The chemical problem at this site on a bacterial NifU C-terminal domain protein, from the NIF system for FeS cluster assembly, is its mixed surface. Aliphatic side chains on helices lie beside an aspartate, an arginine and loops rich in glycine and cysteine. A binder has to cover the greasy parts without leaving polar groups stripped of water and unpaired.

Target sequence: MELNQKVKKIIDGVRPAVQADGGDVELVDVNAQTGVVTVRLHGACVGCALADITVHAGLEQRLRKSIPEITAVKVTA

Starting nanobody (VHH): EVQLQESGGGLVQAGGSLRLSCAASGSSLIGTLNGWYRQAPGKQREVVAVILFGIFTAYVDSVKGRFTISRDNAKNTVYLQMNSLKPEDTAVYYCNVEDLSNPDDEEWGKGTLVTVSS

All structures and binding outcomes here came from a predictive model, and none was measured. Residues are numbered sequentially along each chain, not by an antibody scheme.

At the start, CDR2 residues Leu52, Phe53, Ile55, Phe56 and Ala58 lay against the target's helices. Target Asp21 formed a hydrogen bond with the binder's Gly31 backbone and a salt bridge with framework Arg71. In CDR3, Leu100 met the target loop at Ala44 and Cys45.

## Mutant 1: Leu52Tyr

Leu52Tyr in CDR2 ranked lower than the starting design. The leucine had rested on target Ala51 and Thr54, whereas the mutant could not be placed reliably. The larger ring may have been hard to accommodate in this background.

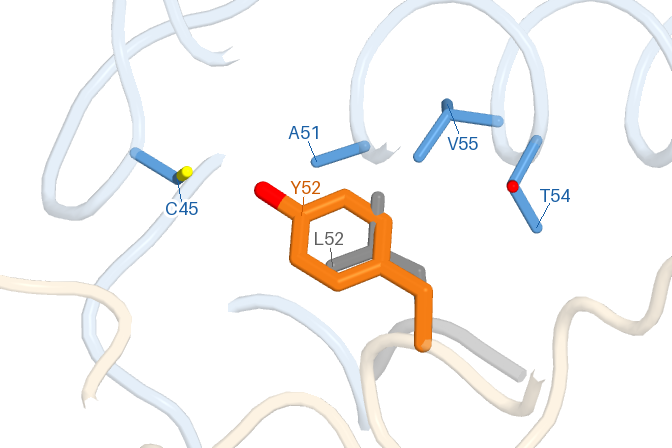
Leu52Tyr near target Cys45, Ala51, Thr54 and Val55, with the old side chain gray, the new one orange and target residues blue. Dashes in these pictures mark polar contacts in a single prediction; the text goes by what most predictions agree on, which may be fewer bonds.

## Mutant 2: Phe53Tyr, Phe56His, Leu100Glu

With Phe53Tyr and Phe56His in CDR2 and Leu100Glu in CDR3, predicted affinity fell sharply. Phe53 had touched target Val18 and Asp21, while Phe56 had covered target Val14, Thr54, Val55, Gly58 and Leu59. No dependable pose emerged. Each mutation added polarity at a hydrophobic contact, a plausible cost that could not be divided among them.

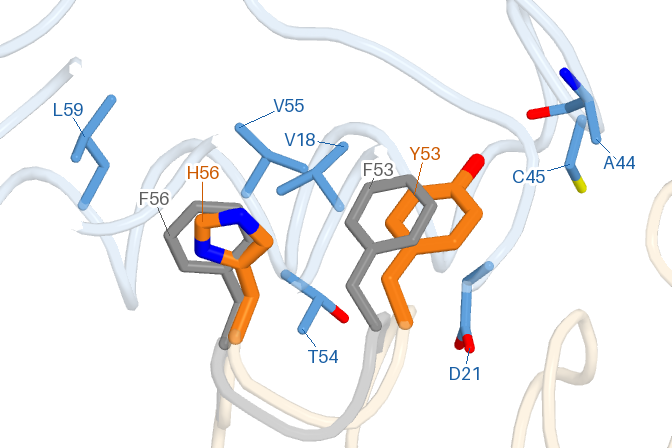
Phe56His and Phe53Tyr, laid onto the earlier design's pose, near target Val18, Asp21, Thr54 and Leu59.

## Mutant 3: Val50Arg, Leu52Ile, Leu100Asn

Val50Arg and Leu52Ile in CDR2, together with Leu100Asn, were predicted to be neutral and were not kept. Val50 had only grazed target Thr54, while the arginine reached target Leu50. Ile52 retained the leucine's contacts and added target Cys45. Asn100 stayed against target Ala44 and Cys45 but lost the backbone hydrogen bond to the latter, so gains and losses may have cancelled.

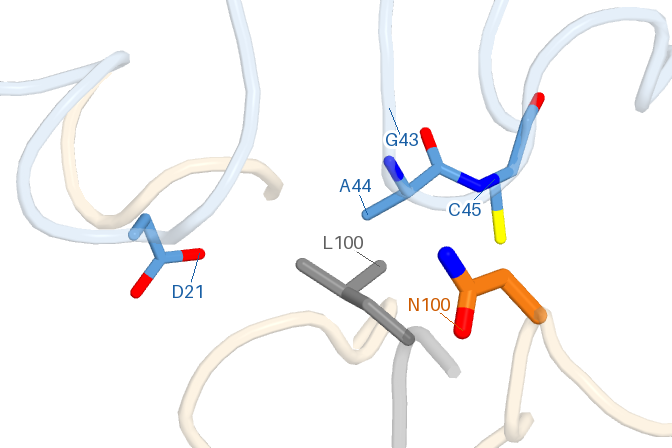
Leu100Asn beside target Asp21, Gly43, Ala44 and Cys45.

## Mutant 4: Thr32Ser, Phe53Ile

Thr32Ser in CDR1 plus Phe53Ile scored far below the starting design, and the binding mode was uncertain. Thr32 had only brushed target Asp21, so losing the ring against target Val18 and Asp21 seemed the likelier cause.

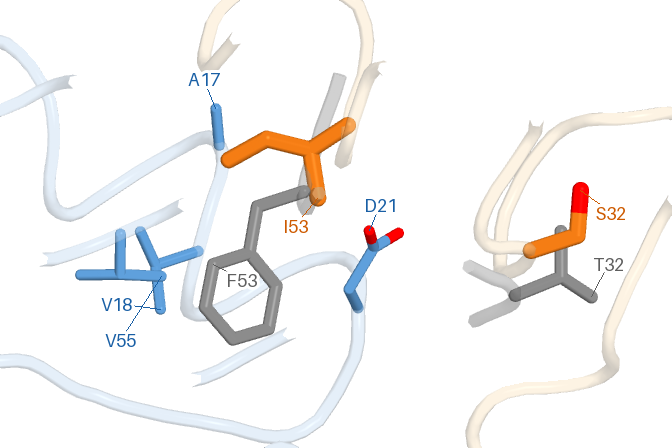
Phe53Ile and Thr32Ser with target Ala17, Val18, Asp21 and Val55.

## Mutant 5: Phe53Lys, Thr57Ile

The CDR2 pair Phe53Lys and Thr57Ile was predicted to be strongly deleterious. Thr57 had been at the margin of target Thr54, Ala57 and Gly58. A charge in place of the ring on target Val18 could be expensive to bury, but there was no trustworthy pose to confirm this.

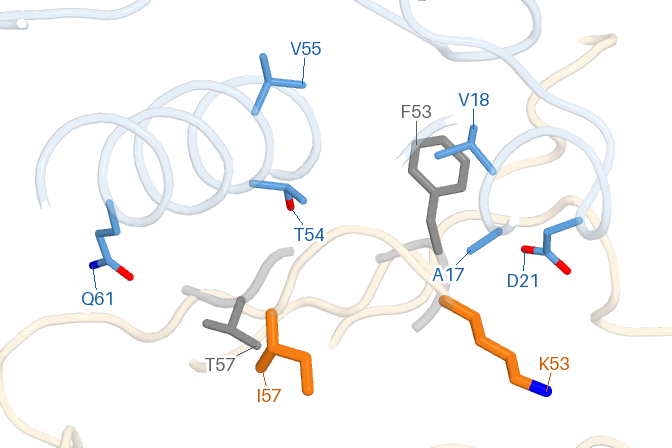
Phe53Lys and Thr57Ile with target Val18, Asp21, Thr54 and Gln61.

## Mutant 6: Leu33Trp, Leu100Asn

Predicted affinity fell with Leu33Trp in CDR1 and Leu100Asn, and the model did not settle on a complex. Leu33 had leaned on target Leu50, where an indole may have been too bulky. Asn100 had appeared in a neutral mutant, which cast some suspicion on the tryptophan without isolating it.

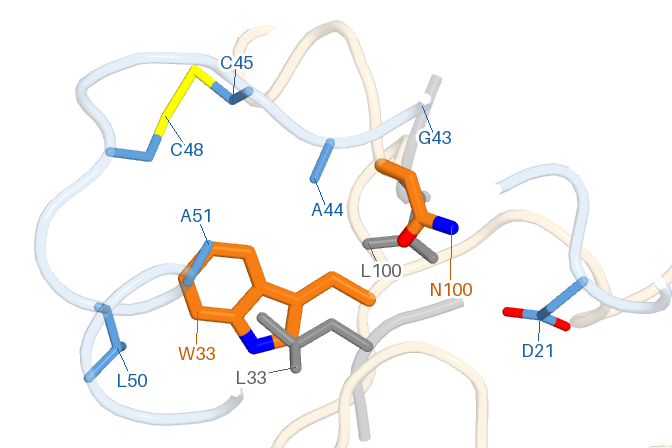
Leu100Asn and Leu33Trp near target Ala44, Cys45, Leu50 and Ala51.

## Mutant 7: Asn34Leu

Asn34Leu in CDR1 ranked level with the starting design and was not retained. Neither side chain contacted the target consistently. Elsewhere, binder Phe53 gained target Gly23 and binder Phe56 exchanged target Val14 for Val25, with no evident net benefit.

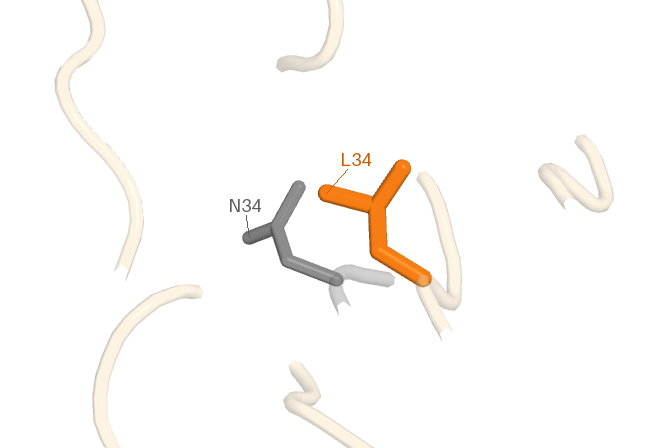
Asn34Leu, with no target residue close enough to be drawn.

## Mutant 8: Phe53Leu, Ala58Gly, Leu100Met

Combining Phe53Leu, Ala58Gly and Leu100Met lowered predicted affinity greatly, leaving the docking unresolved. The mutations removed the ring on target Val18 and the methyl on target Thr54, and put a more flexible chain at the position facing target Cys45. Keeping binder positions 53 and 100 hydrophobic was apparently insufficient in this combination.

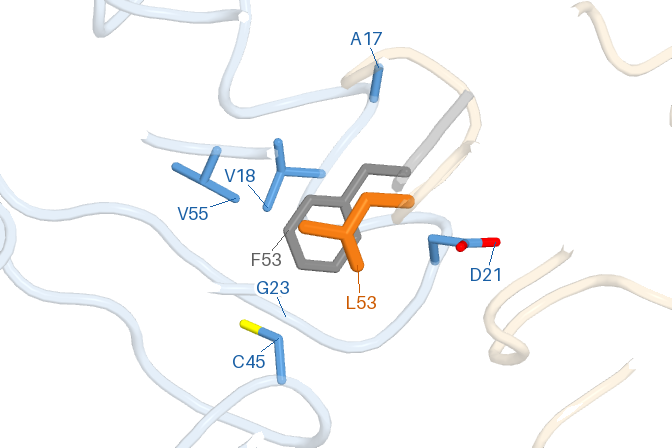
Phe53Leu among target Val18, Asp21, Gly23 and Cys45.

## Mutant 9: Glu98Lys

Glu98Lys in CDR3 scored above the starting design and became the running best. The glutamate had skimmed target Cys48, and the lysine made no persistent contact. Binder Phe53 gained target Gly23, and binder Pro103 gained target Cys45. The charge reversal may have acted indirectly, through electrostatics or the shape of CDR3.

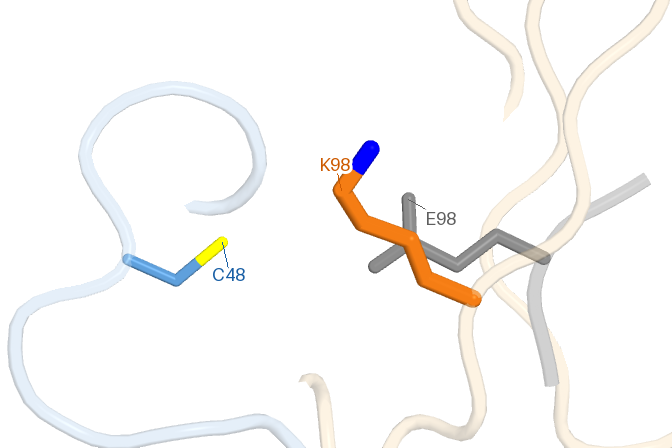
Glu98Lys near target Cys48.

## Mutant 10: Asn34Leu

On the Lys98 background, Asn34Leu ranked lower than the running best. Again neither residue engaged the target steadily, so the contacts did not explain why a previously neutral mutation now carried a cost.

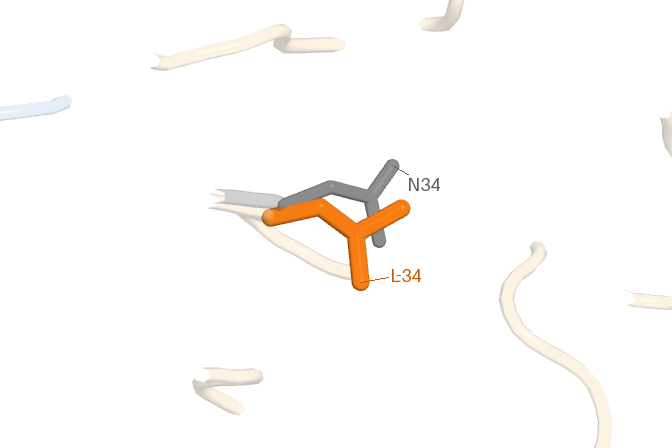
Asn34Leu, without any target residue near enough to show.

## Mutant 11: Phe56Tyr, Leu100Arg

Phe56Tyr with Leu100Arg scored far below the running best and gave no credible pose. Phe56 had been enclosed by target Val14, Val18, Val25, Thr54, Val55, Gly58, Leu59 and Arg62, while Leu100 had touched target Ala44 and paired backbones with Cys45. Either a hydroxyl in that mostly nonpolar pocket or a charge against the loop could have been responsible.

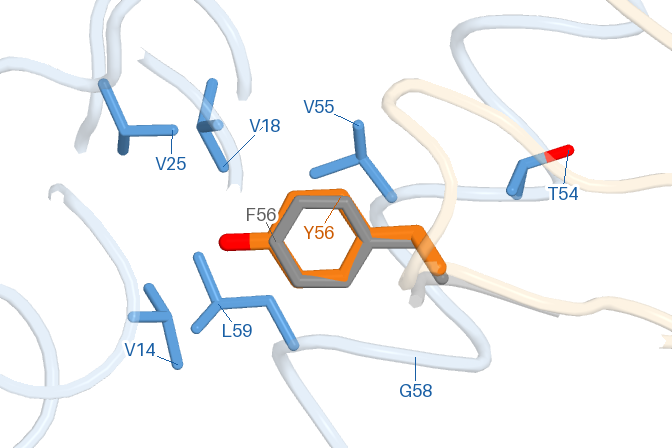
Phe56Tyr among target Val14, Val18, Val25, Val55 and Leu59.

## Mutant 12: Phe53Ser

Predicted affinity fell steeply with Phe53Ser alone. The ring had covered target Val18, Asp21 and Gly23, whereas serine touched target Ala17 and Val18 and formed hydrogen bonds to Asp21. Binder Leu100 also gained target Asp21, but binder Ile30, Leu52 and Pro103 lost target Asp21, Thr54 and Cys45, respectively. The new hydrogen bonds apparently could not replace the ring's buried surface and the packing around it.

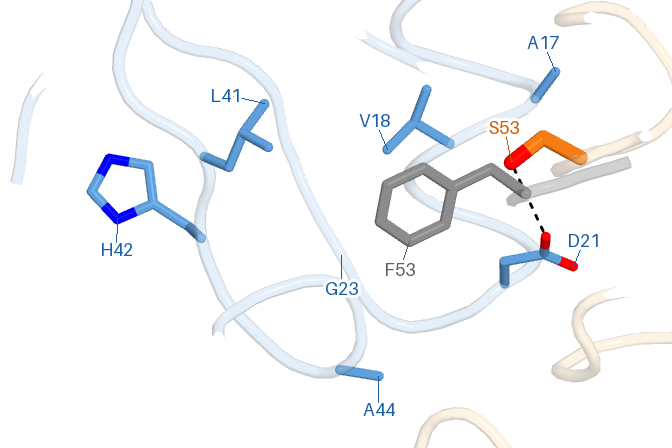
Phe53Ser with target Ala17, Val18, Asp21 and Gly23.

## Mutant 13: Phe53Val, Phe56Leu

Phe53Val and Phe56Leu together ranked far lower than the running best. The complex was too uncertain for contacts to be read. Both replacements were hydrophobic but smaller, and probably underfilled the space the rings had occupied around target Val18.

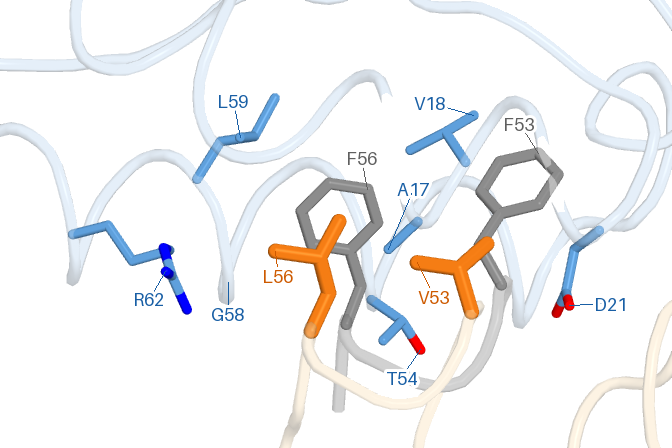
Phe56Leu and Phe53Val near target Val18, Asp21, Thr54 and Leu59.

## Mutant 14: Thr32Pro, Phe53Tyr

Thr32Pro with Phe53Tyr was predicted to be highly deleterious, with no well-defined placement. Thr32 had made little contact, but proline could have distorted CDR1 near target Asp21. Equally, the tyrosine's hydroxyl may have lacked room or a partner where Phe53 had met target Val18, Asp21 and Gly23.

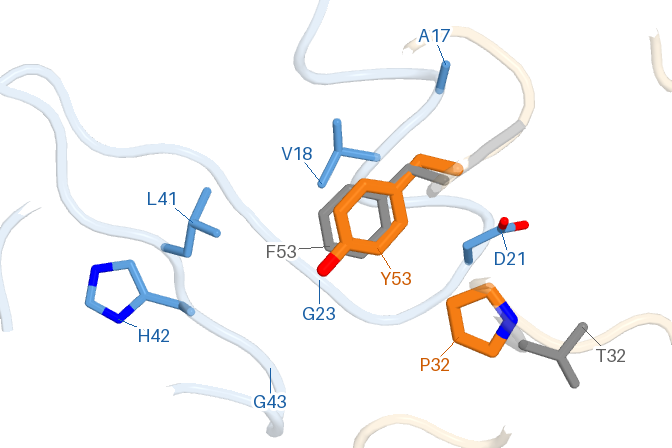
Phe53Tyr and Thr32Pro near target Val18, Asp21, Gly23 and Leu41.

## Mutant 15: Ile30Val

Ile30Val in CDR1 left predicted affinity about unchanged and was not carried forward. Both side chains lay against target Asp21, suggesting that isoleucine's extra carbon contributed little.

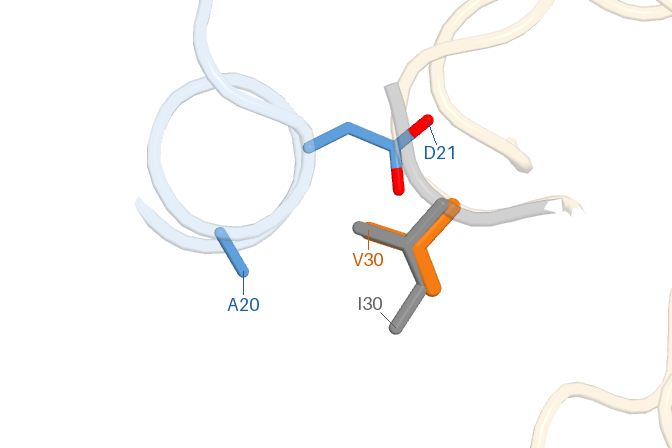
Ile30Val beside target Ala20 and Asp21.

## Mutant 16: Thr32Phe, Phe56Leu

The mutant carrying Thr32Phe and Phe56Leu scored below the running best. Phe32, like the threonine, hardly reached target Asp21. Leu56 kept target Val55, Gly58 and Leu59 but gave up Val14, Val18, Val25, Thr54 and Arg62. Binder Phe53 also traded target Gly23 for Cys45, which binder Pro103 lost. Incomplete filling of the Phe56 pocket was the simplest interpretation, though neither mutation was tested alone.

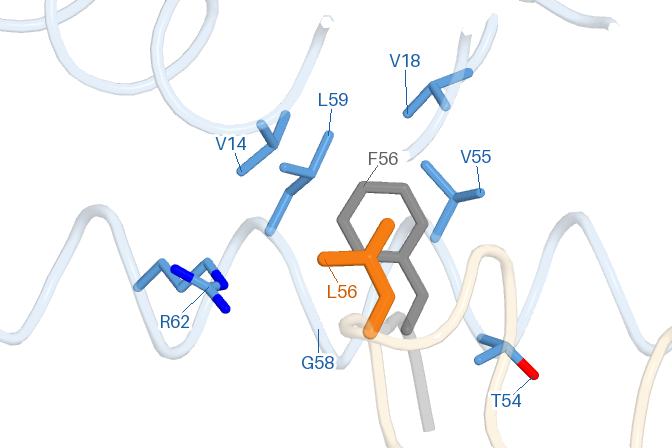
Phe56Leu among target Val14, Val18, Val55, Gly58 and Leu59.

## Mutant 17: Leu52Tyr, Asp99Pro

With Leu52Tyr and the CDR3 mutation Asp99Pro, predicted affinity rose sharply, and both joined Lys98 in the running best. Tyr52 kept the leucine's contacts with target Ala51 and Thr54, added target Cys45 and Val55, and hydrogen-bonded to the Cys45 backbone. Neither Asp99 nor Pro99 had a lasting target contact.

Binder Leu33 gained target Ala51, framework Val47 gained target Leu50, and the binder's Ile55 backbone bonded to target Arg62. Binder Ile30, Phe53 and Leu100 lost their packing against target Asp21, Gly23 and Ala44, respectively.

Leu52Tyr alone had ranked lower in the starting design, so its effect appeared to depend on context. Pro99, Lys98 or both may have shaped CDR3 to admit the ring, although the proline could also have helped independently.

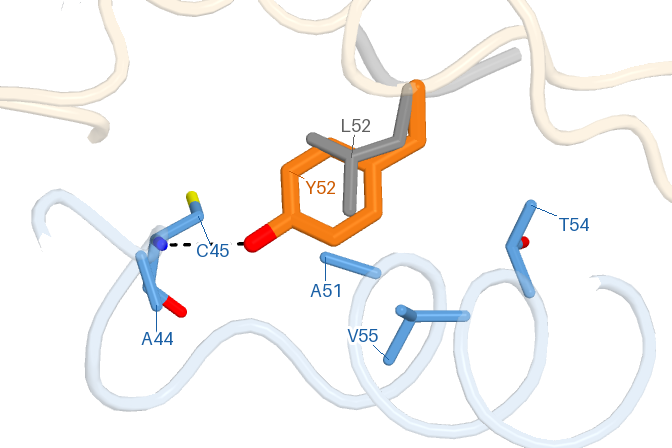
Leu52Tyr with target Ala44, Cys45, Ala51, Thr54 and Val55.

## Mutant 18: Ile30Tyr, Gly54Asn, Leu100Phe

Ile30Tyr, Gly54Asn and Leu100Phe, one in each CDR, together ranked higher and were carried forward. Ile30 and Gly54 had been only marginally in contact. Tyr30 now covered target Ala20, Asp21 and Gly22 and hydrogen-bonded to the Gly22 backbone. Asn54 met target Ala17 and Asp21, bonding to the Ala17 backbone, while Phe100 kept target Cys45 and added Asp21.

Binder Val50 also gained target Thr54 and binder Phe53 gained target Gly23 and Ala44, while binder Phe56 lost target Arg62. Wider coverage around Asp21, with partners for the target backbone, plausibly explained the gain, but no single mutation could be credited.

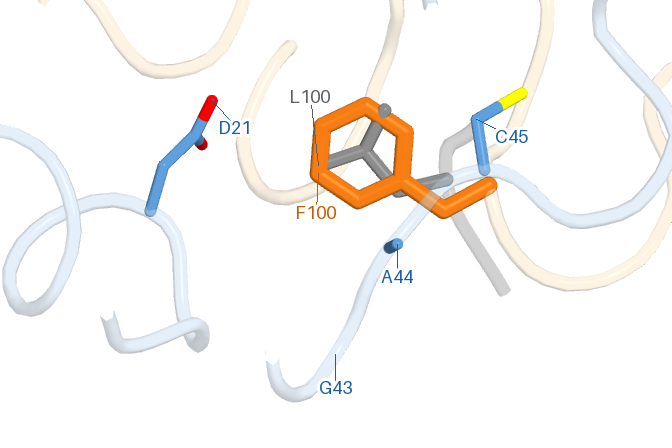
Leu100Phe beside target Asp21, Gly43, Ala44 and Cys45.

## Mutant 19: Val50Phe, Phe53Trp

Val50Phe plus Phe53Trp was predicted to be deleterious. Phe50 touched target Leu50 and Thr54, just as valine had. Trp53 kept target Val18, Gly23 and Ala44, lost Gly43 and added Asp21, Leu41 and Val55. Binder Phe56 regained target Arg62, but binder Leu33, Tyr52 and Asn54 lost target Ala51, Thr54 and Asp21, respectively. The added bulk may have displaced neighbours that already fitted well.

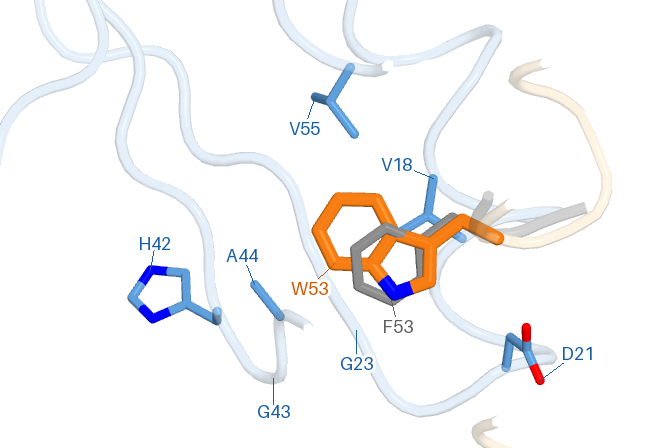
Phe53Trp among target Val18, Asp21, Gly23, Ala44 and Val55.

## The resulting design and the target's preferences

Mutant 18 was the best overall and ranked far above the start. It carried Ile30Tyr, Leu52Tyr, Gly54Asn, Glu98Lys, Asp99Pro and Leu100Phe.

Final sequence: EVQLQESGGGLVQAGGSLRLSCAASGSSLYGTLNGWYRQAPGKQREVVAVIYFNIFTAYVDSVKGRFTISRDNAKNTVYLQMNSLKPEDTAVYYCNVKPFSNPDDEEWGKGTLVTVSS

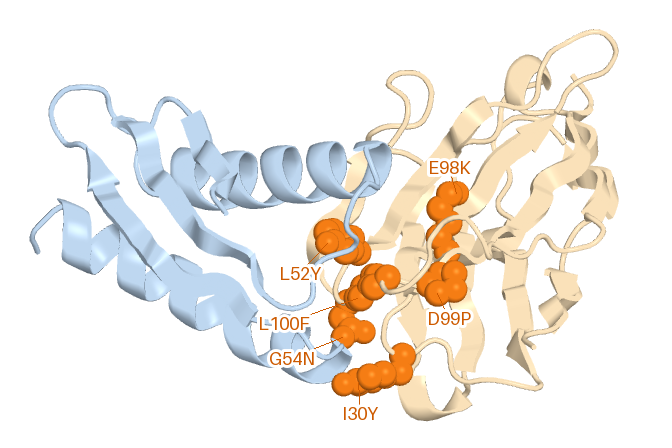
The whole final complex, with the target pale blue, the binder pale orange and side chains that differ from the start as orange spheres.

The predictions favored a core of two CDR2 phenylalanines: Phe53 between target Val18 and the glycine-containing loops, and Phe56 across target Val14, Val18, Val55 and Leu59. Every mutant that replaced either ranked lower, although only Phe53Ser was tested alone.

Around that core, they favored side chains that both packed and hydrogen-bonded to the target backbone: binder Tyr52 to target Cys45, Tyr30 to target Gly22, and Asn54 to target Ala17. These were accepted only in combinations, as was Phe100 against target Asp21 and Cys45. Target Asp21 kept its polar partners, the binder's Gly31 backbone and Arg71. Lys98 and Pro99 made no steady contact when introduced, yet Tyr52 was favored only in their company.

The predictions argued against smaller, polar or charged replacements for the core rings. More tentatively, since these came with other mutations, they also argued against a charge at binder position 100 and bulkier aromatics at binder positions 33, 50 and 53.